A binder for this site had to fit a surface built largely from loops, where charged and hydrogen-bonding side chains lie among a few nonpolar ones. The chemical problem was to cover that surface while repaying the cost of taking its polar groups out of water. The target was a resolvase/invertase-type recombinase catalytic domain-containing protein from Streptomyces, and the binder was a 77-residue minibinder. All structures and effects described here were predicted, and none was measured.

Target sequence: MNGDVMAPLVFIYDRCASRNHRDLDMRLVGCHTYVDRMGWALAGRSPWRDLGPDALSTHRPALATMAEAMQEAAGHREVLCLVHTWGRLATDETHRLVLQQRIIEAGGYTLTTFGESDRHTLRAVLVGRGT

Starting binder sequence: MSKLYEKIFELAKKEFLEIVKEFGLDMSDPNVSFDNVAEDAIEYVSNEYGLTPESEEDRKLIIKDAKEWYNKEIKPQ

The predicted pose of the binder on its target:
């Protein structure tokens, strides 16, 4: 079996300020479908959701709780945060990078359901800091 | 500029202010993203009025125009 490397543990994250959760629910189905298609392990408390005003600032208490769980698992296996699109972290790049950095500090990286990842970009940034 | 764009923009400005009021947001707080609030306002307009920007480029432009409007006409001087 060519998959001897343990599958990553996936932490699904999203946010929604609106009381109408239809789009949130559809994005979460997309995330679960992606994990199933990849054959990866899903963290048992997924998904983490920041709702209402928590979705609109970088405070993000659910993301913080997720990061704690990621940090605990990162000592034993590859961990990643799965979002539907980059905008689920934040609409603008400045606030998005703040949140991506928190996930990096927890020992993980962020992946979208379109296969986009900050694994290479953030590693290059961290290495470039020393150069 | 299309009539659809203008109608979405006018409604989004209104909904932006309602979101700020409803949640008591401090828009001067660097942890509060203007773009997040504006995006949620646009989503609300889409959900309540069935009026959705024609492209991602139009969505980004609405957010940019809303920021200019906010800084010029709403933000305390």
């Amino acid at each position: 079996m060519n998959g001897d490397v343990m599958a990553p543990l996936v932490f699904i994250y999203d946010r929604c300020a609106s009381r109408n959760h239809r789009d949130l629910d559809m994005r979460l189905v997309g995330c679960h479908t992606y994990v199933d298609r990849m054959g990866w392990a899903l963290a048992g408390r997924s998904p983490w959701r920041d709702l209402g005003p928590d979705a609109l600032s970088t405070h993000r208490p659910a993301l913080a709780t997720m990061a704690e769980a990621m940090q605990e698992a990162a000592g034993h296996r590859e961990v990643l945060c799965l979002v539907h699109t980059w905008g689920r972290l934040a609409t603008d790049e400045t606030h998005r990078l703040v949140l991506q950095q928190r996930i990096i500090e927890a020992g993980g990286y962020t992946l979208t359901t379109f296969g986009e990842s900050d694994r290479h970009t953030l590693r290059a940034v961290l290495v470039g800091r020393g150069t | 500029m299309s009539k659809l764009y203008e109608k979405i923009f006018e409604l989004a400005k209104k909904e932006f202010l309602e979101i700020v009021k409803e949640f008591g947001l401090d828009m001067s707080d660097p942890n509060v993203s203007f773009d997040n609030v504006a995006e949620d306002a646009i989503e609300y307009v889409s959900n309540e009025y069935g009026l959705t920007p024609e492209s991602e480029e139009d969505r980004k432009l609405i957010i940019k125009d809303a920021k200019e409007w906010y800084n010029k006409e709403i933000k305390p001087q």

Each variant was compared with the parent sequence, meaning the best design up to that point. The first swap, S33D, replaced a binder loop serine that hydrogen-bonded to target D92 and rested against target H95. Predicted binding was greatly reduced, and no reliable complex emerged. A carboxylate here would probably be repelled by D92.

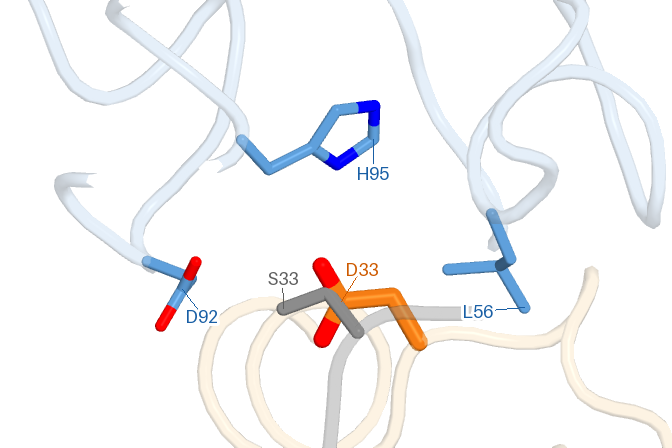
The S33D swap near target L56, D92 and H95, with the old side chain in gray, the new one in orange and target residues in blue. The close-ups each come from a single predicted structure, whose polar contacts are dashed; the text goes by what most predictions agree on, which may be fewer bonds.

S33L gave the same position, beside target D92 and H95, a nonpolar side chain. This too sharply reduced predicted binding and left the binder's placement uncertain. Together, the two swaps suggested a need for serine's small size or its hydroxyl.

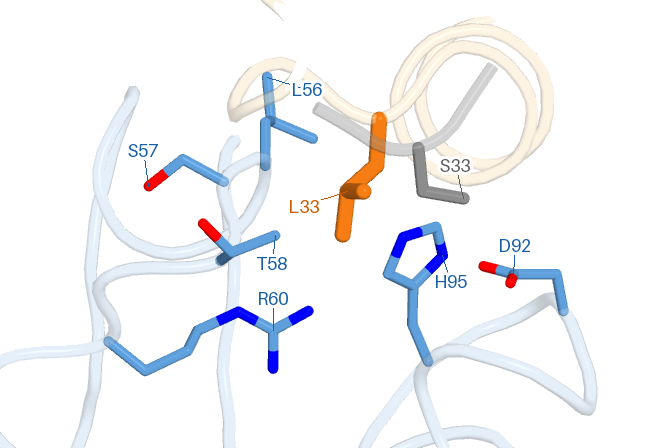
S33L with target L56, T58, R60, D92 and H95.

E39D/R59K shortened a helix 2 glutamate that formed salt bridges with target R15 and R88 and hydrogen-bonded to T91, and also exchanged a helix 3 arginine that had no lasting target contact. Predicted binding was improved, and both swaps were kept. D39 retained the hydrogen bond and packing with T91 but lost the salt bridges, while K59 stayed off the interface. The shorter acid may have fitted T91 better, although neither swap was tested alone.

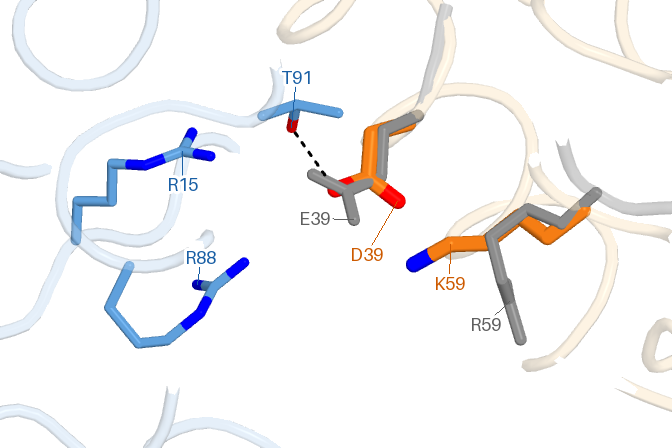
E39D/R59K with target R15, R88 and T91.

M1P altered the binder's N-terminal residue, which did not engage the target. The variant showed reduced predicted binding. Proline made no contact either, but a backbone hydrogen bond that the parent sequence formed between binder S33 and target L56 disappeared, for reasons the contacts did not reveal.

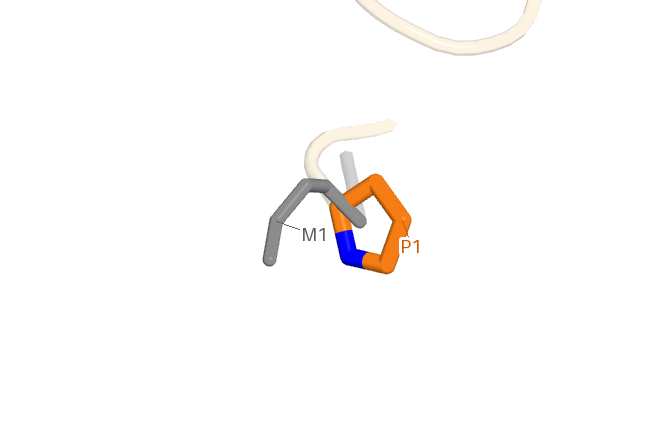
M1P, with no target residue close enough to be drawn.

E22Y/F23Y changed neighbors in helix 1: E22 formed a salt bridge with target R19, and F23 lay against target G52, P53 and L56. Predicted binding was strongly reduced, and the binder could not be placed with confidence. Loss of the charge pair, a hydroxyl at a nonpolar patch, or both could have been responsible.

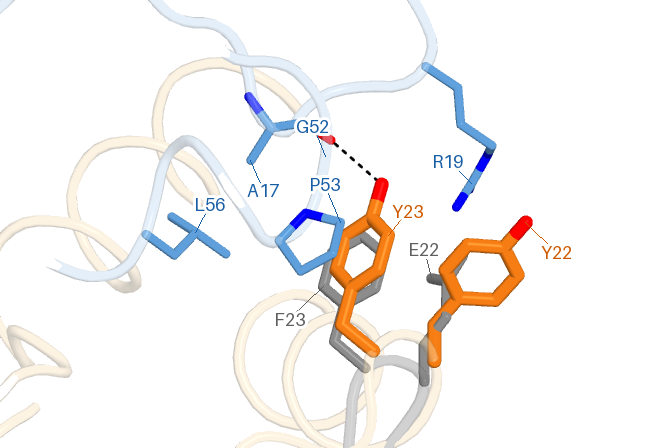
E22Y/F23Y with target A17, R19, G52, P53 and L56.

L25Y enlarged a binder loop leucine that only grazed target L56. A large reduction in predicted binding followed, with no dependable bound arrangement. The ring may have crowded the region around L56 or distorted the binder's own loop.

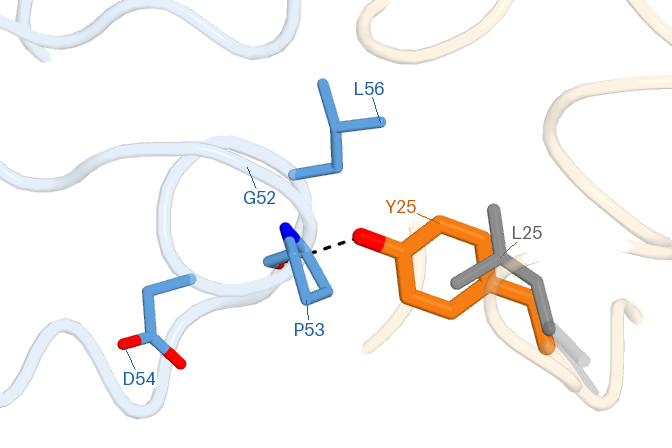
L25Y beside target G52, P53, D54 and L56.

F23W put a larger ring in place of the phenylalanine covering target G52, P53 and L56. Predicted binding was severely reduced, and the complex became ill-defined. The indole was plausibly too bulky for this patch.

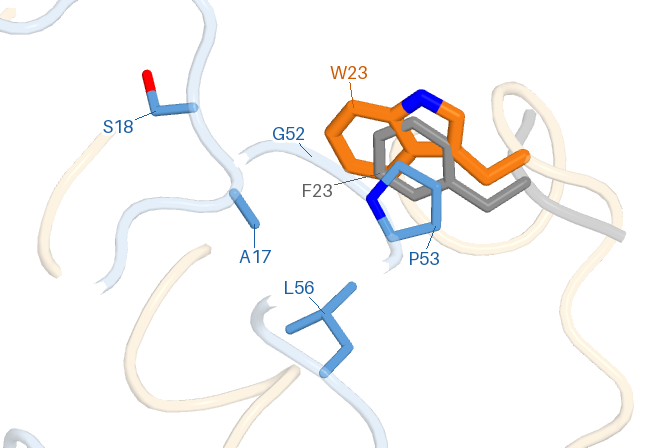
F23W with target A17, S18, G52, P53 and L56.

F23L offered the same target patch a smaller, aliphatic side chain. Again predicted binding was greatly reduced, without a trustworthy placement. Hydrophobicity alone thus seemed insufficient, perhaps because a flat phenyl ring covers glycine and proline better than a branched chain does.

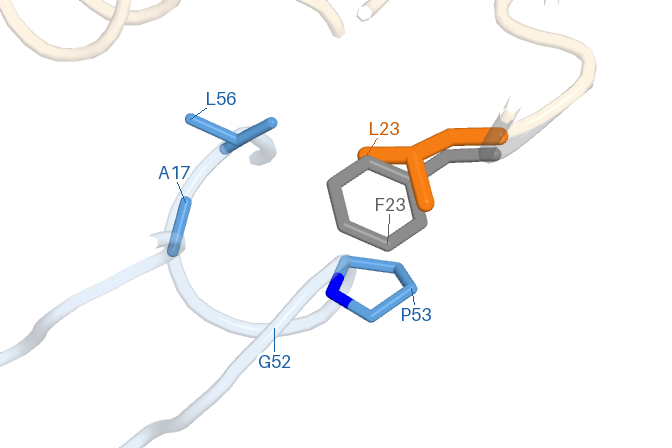
F23L with target A17, G52, P53 and L56.

D40S removed a helix 2 carboxylate that pressed against target A17 and L56. The swap improved predicted binding and entered the parent sequence. S40 touched those residues only lightly, and the backbone bond from binder S33 to target L56 was lost. Farther along the helix, however, binder Y44 now met target S18, and binder N47 hydrogen-bonded to S18 and contacted N20. Burying a charge against nonpolar groups is costly, so its removal probably let the helix settle more favorably.

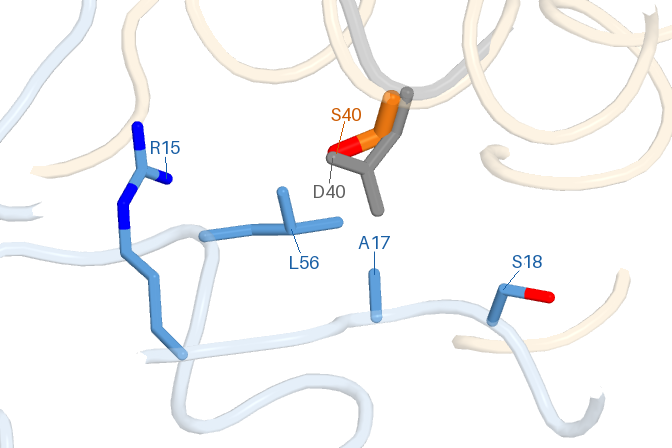
D40S with target R15, A17, S18 and L56.

F23W/N36Y combined the larger ring at the target's G52, P53 and L56 patch with replacement of a helix 2 asparagine. That asparagine lay against target A90 and hydrogen-bonded to R15 and to both the side chain and backbone of T91. Predicted binding was reduced by a wide margin, and no credible complex was obtained. Tyrosine would be unlikely to preserve this network, but F23W alone had already been disruptive, so the effect of N36Y could not be separated.

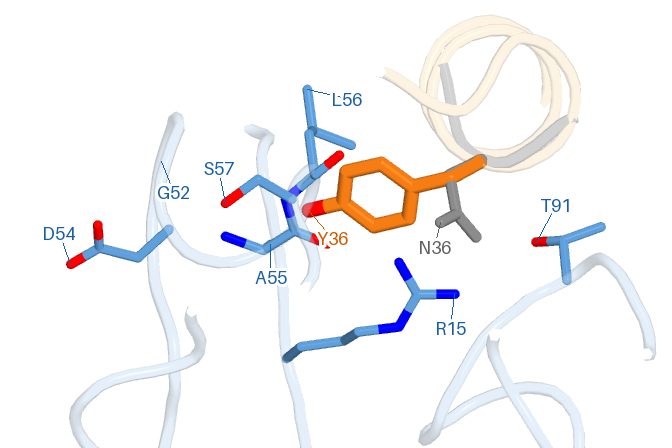
N36Y, laid onto the earlier design's pose, with target R15, L56, S57 and T91.

S2T added a methyl group near the binder's N terminus, where there was no persistent target contact. Predicted binding was essentially unchanged. Threonine also remained off the interface, and the swap was not retained.

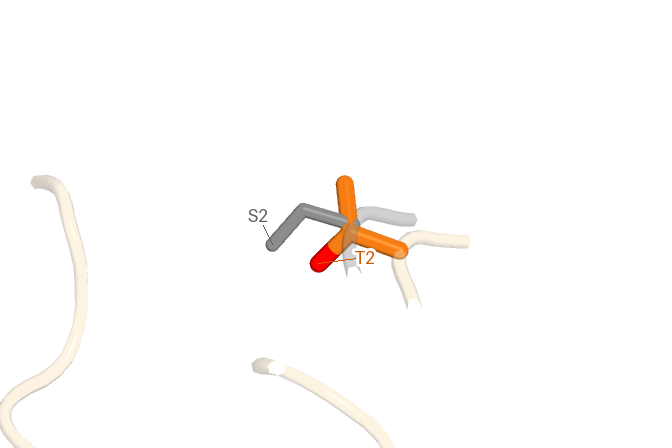
S2T, with no target residue within drawing range.

S40A took the hydroxyl from the serine that brushed target A17 and L56. Predicted binding was improved, making this variant the parent sequence. Alanine made the same slight contacts. The progression from aspartate through serine to alanine suggested that a small side chain of low polarity best suited these nonpolar neighbors.

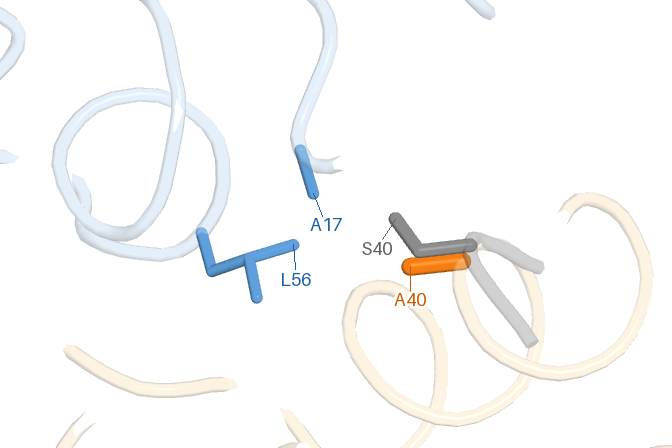
S40A beside target A17 and L56.

E43K reversed the charge of a helix 2 glutamate that sat close to another acid, target D23. Predicted binding was greatly reduced, and the binder's position became unreliable. Relief of that apparent repulsion could not explain the result. Target R27 and R88 were also in the vicinity, so the wider surroundings may have favored a negative charge.

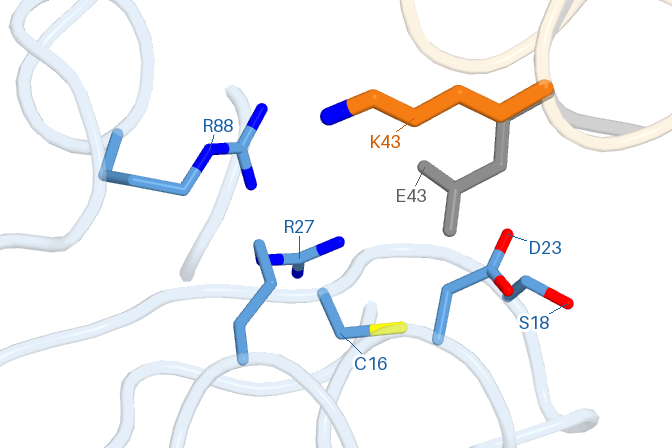
E43K, laid onto the earlier design's pose, with target C16, S18, D23, R27 and R88.

N47S shortened the helix 2 residue that hydrogen-bonded to target S18 and touched N20. It left predicted binding about the same and was not carried forward. Serine kept the N20 contact but lost the hydrogen bond, while binder A40 sat more firmly against target L56, possibly in compensation.

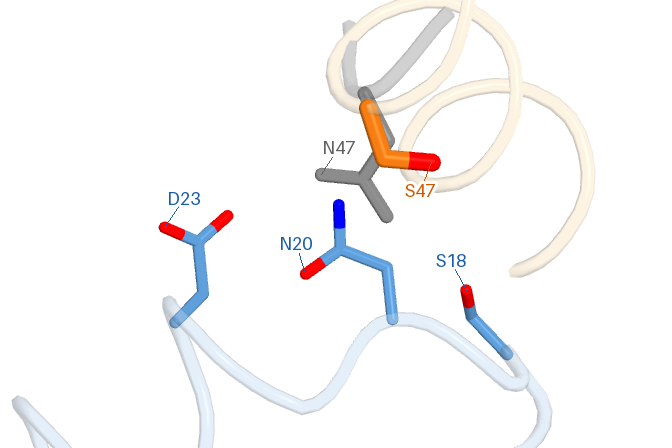
N47S with target S18, N20 and D23.

F9L replaced a helix 1 phenylalanine that made no sustained contact with the target. The result was improved predicted binding, and the swap joined the parent sequence. L9 also lay outside the interface, but binder N36 gained a hydrogen bond to target D92, and binder S33 lost its contact with target H95. Altered packing within the binder may have adjusted how these residues were presented.

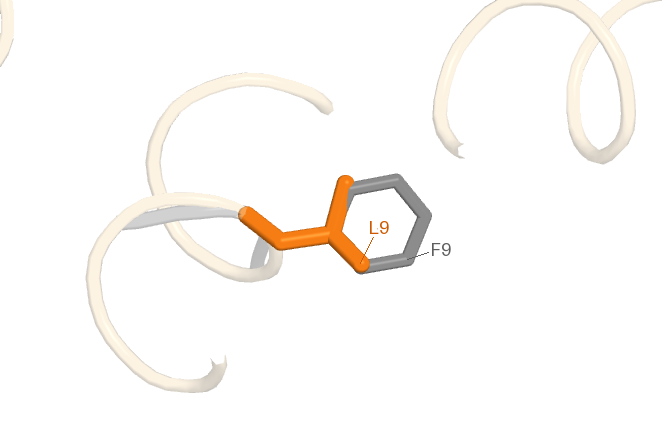
F9L, with no target residue near enough to appear.

F23Y/K67R added a hydroxyl to the ring that by then covered target A17, G52, P53 and L56, and exchanged a helix 3 lysine lacking a target partner. Predicted binding was reduced. Y23 still lay on G52, P53 and L56 and hydrogen-bonded to the A17 backbone, binder S33 regained target H95, and R67 made no stable contact. The new bond may not have repaid desolvation of the hydroxyl, although a contribution from K67R could not be excluded.

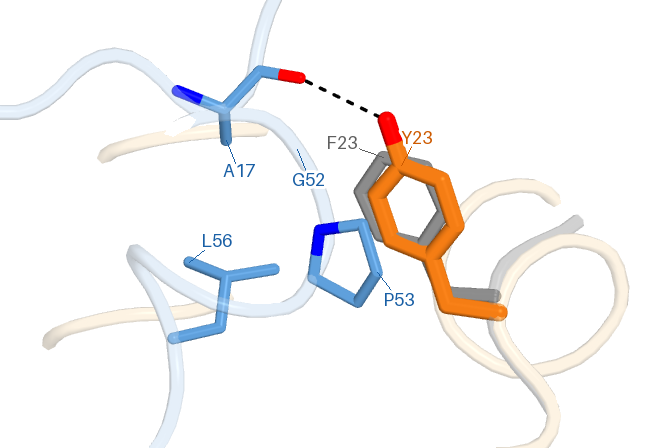
F23Y with target A17, G52, P53 and L56.

D35N neutralized a helix 2 aspartate that rested against target T91 and D92. Predicted binding was sharply reduced. Asparagine touched the same residues, so the contacts offered no explanation. The charge may have stabilized the start of the binder's helix or complemented the arginine-rich site at longer range.

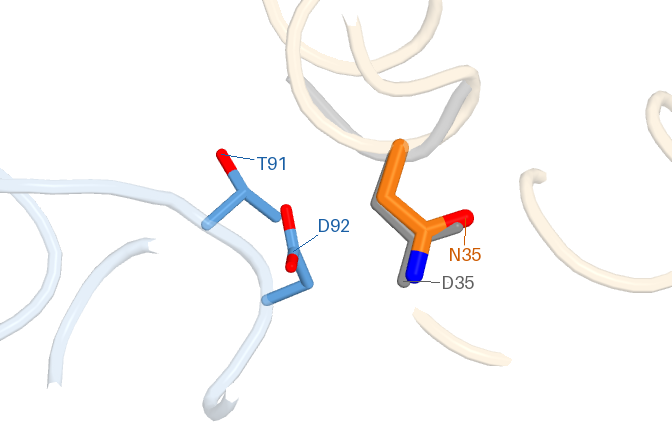
D35N beside target T91 and D92.

The best design overall carried F9L/E39D/D40A/R59K, and its predicted binding was greatly improved over the start, with a confidently modelled interface.

Final binder sequence: MSKLYEKILELAKKEFLEIVKEFGLDMSDPNVSFDNVADAAIEYVSNEYGLTPESEEDKKLIIKDAKEWYNKEIKPQ

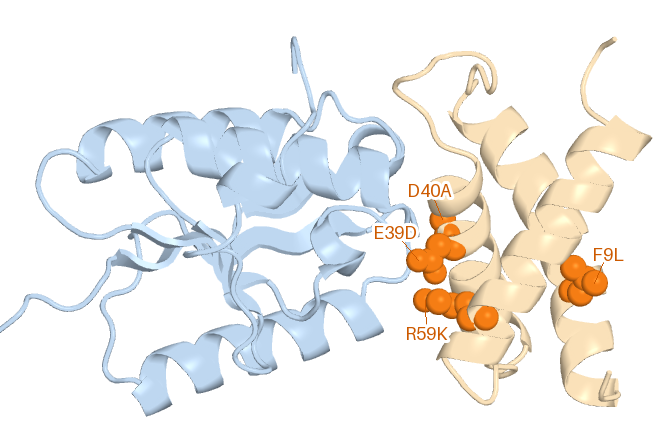
The whole final complex, with the target in pale blue, the binder in pale orange and side chains that differ from the start as orange spheres.

Overall, the predictions favored a binder with phenylalanine at position 23, covering target A17, G52, P53 and L56, and a small, uncharged residue at position 40, with alanine the best of those tried. Polar residues carried much of the remaining interface. In the binder's loop, the P30 backbone hydrogen-bonded to target H95, N31 to target T58, and S33 to target D92. In helix 2, the N36 amide linked target R15, T91 and D92, flanked by the short acids D35 and D39 against T91. Binder Y44 and N47 extended the interface to target S18 and N20, although the N47 hydrogen bond appeared dispensable.

The predictions disfavored larger or aliphatic side chains at binder position 23, and probably tyrosine there too. They also weighed against aspartate or leucine at 33, tyrosine at 25, proline at 1, an acid at 40, neutralizing D35 and reversing the charge of E43. Those last two acids were preferred even though each lay near a target acid, so a single neighboring charge was a poor guide to what a position needed.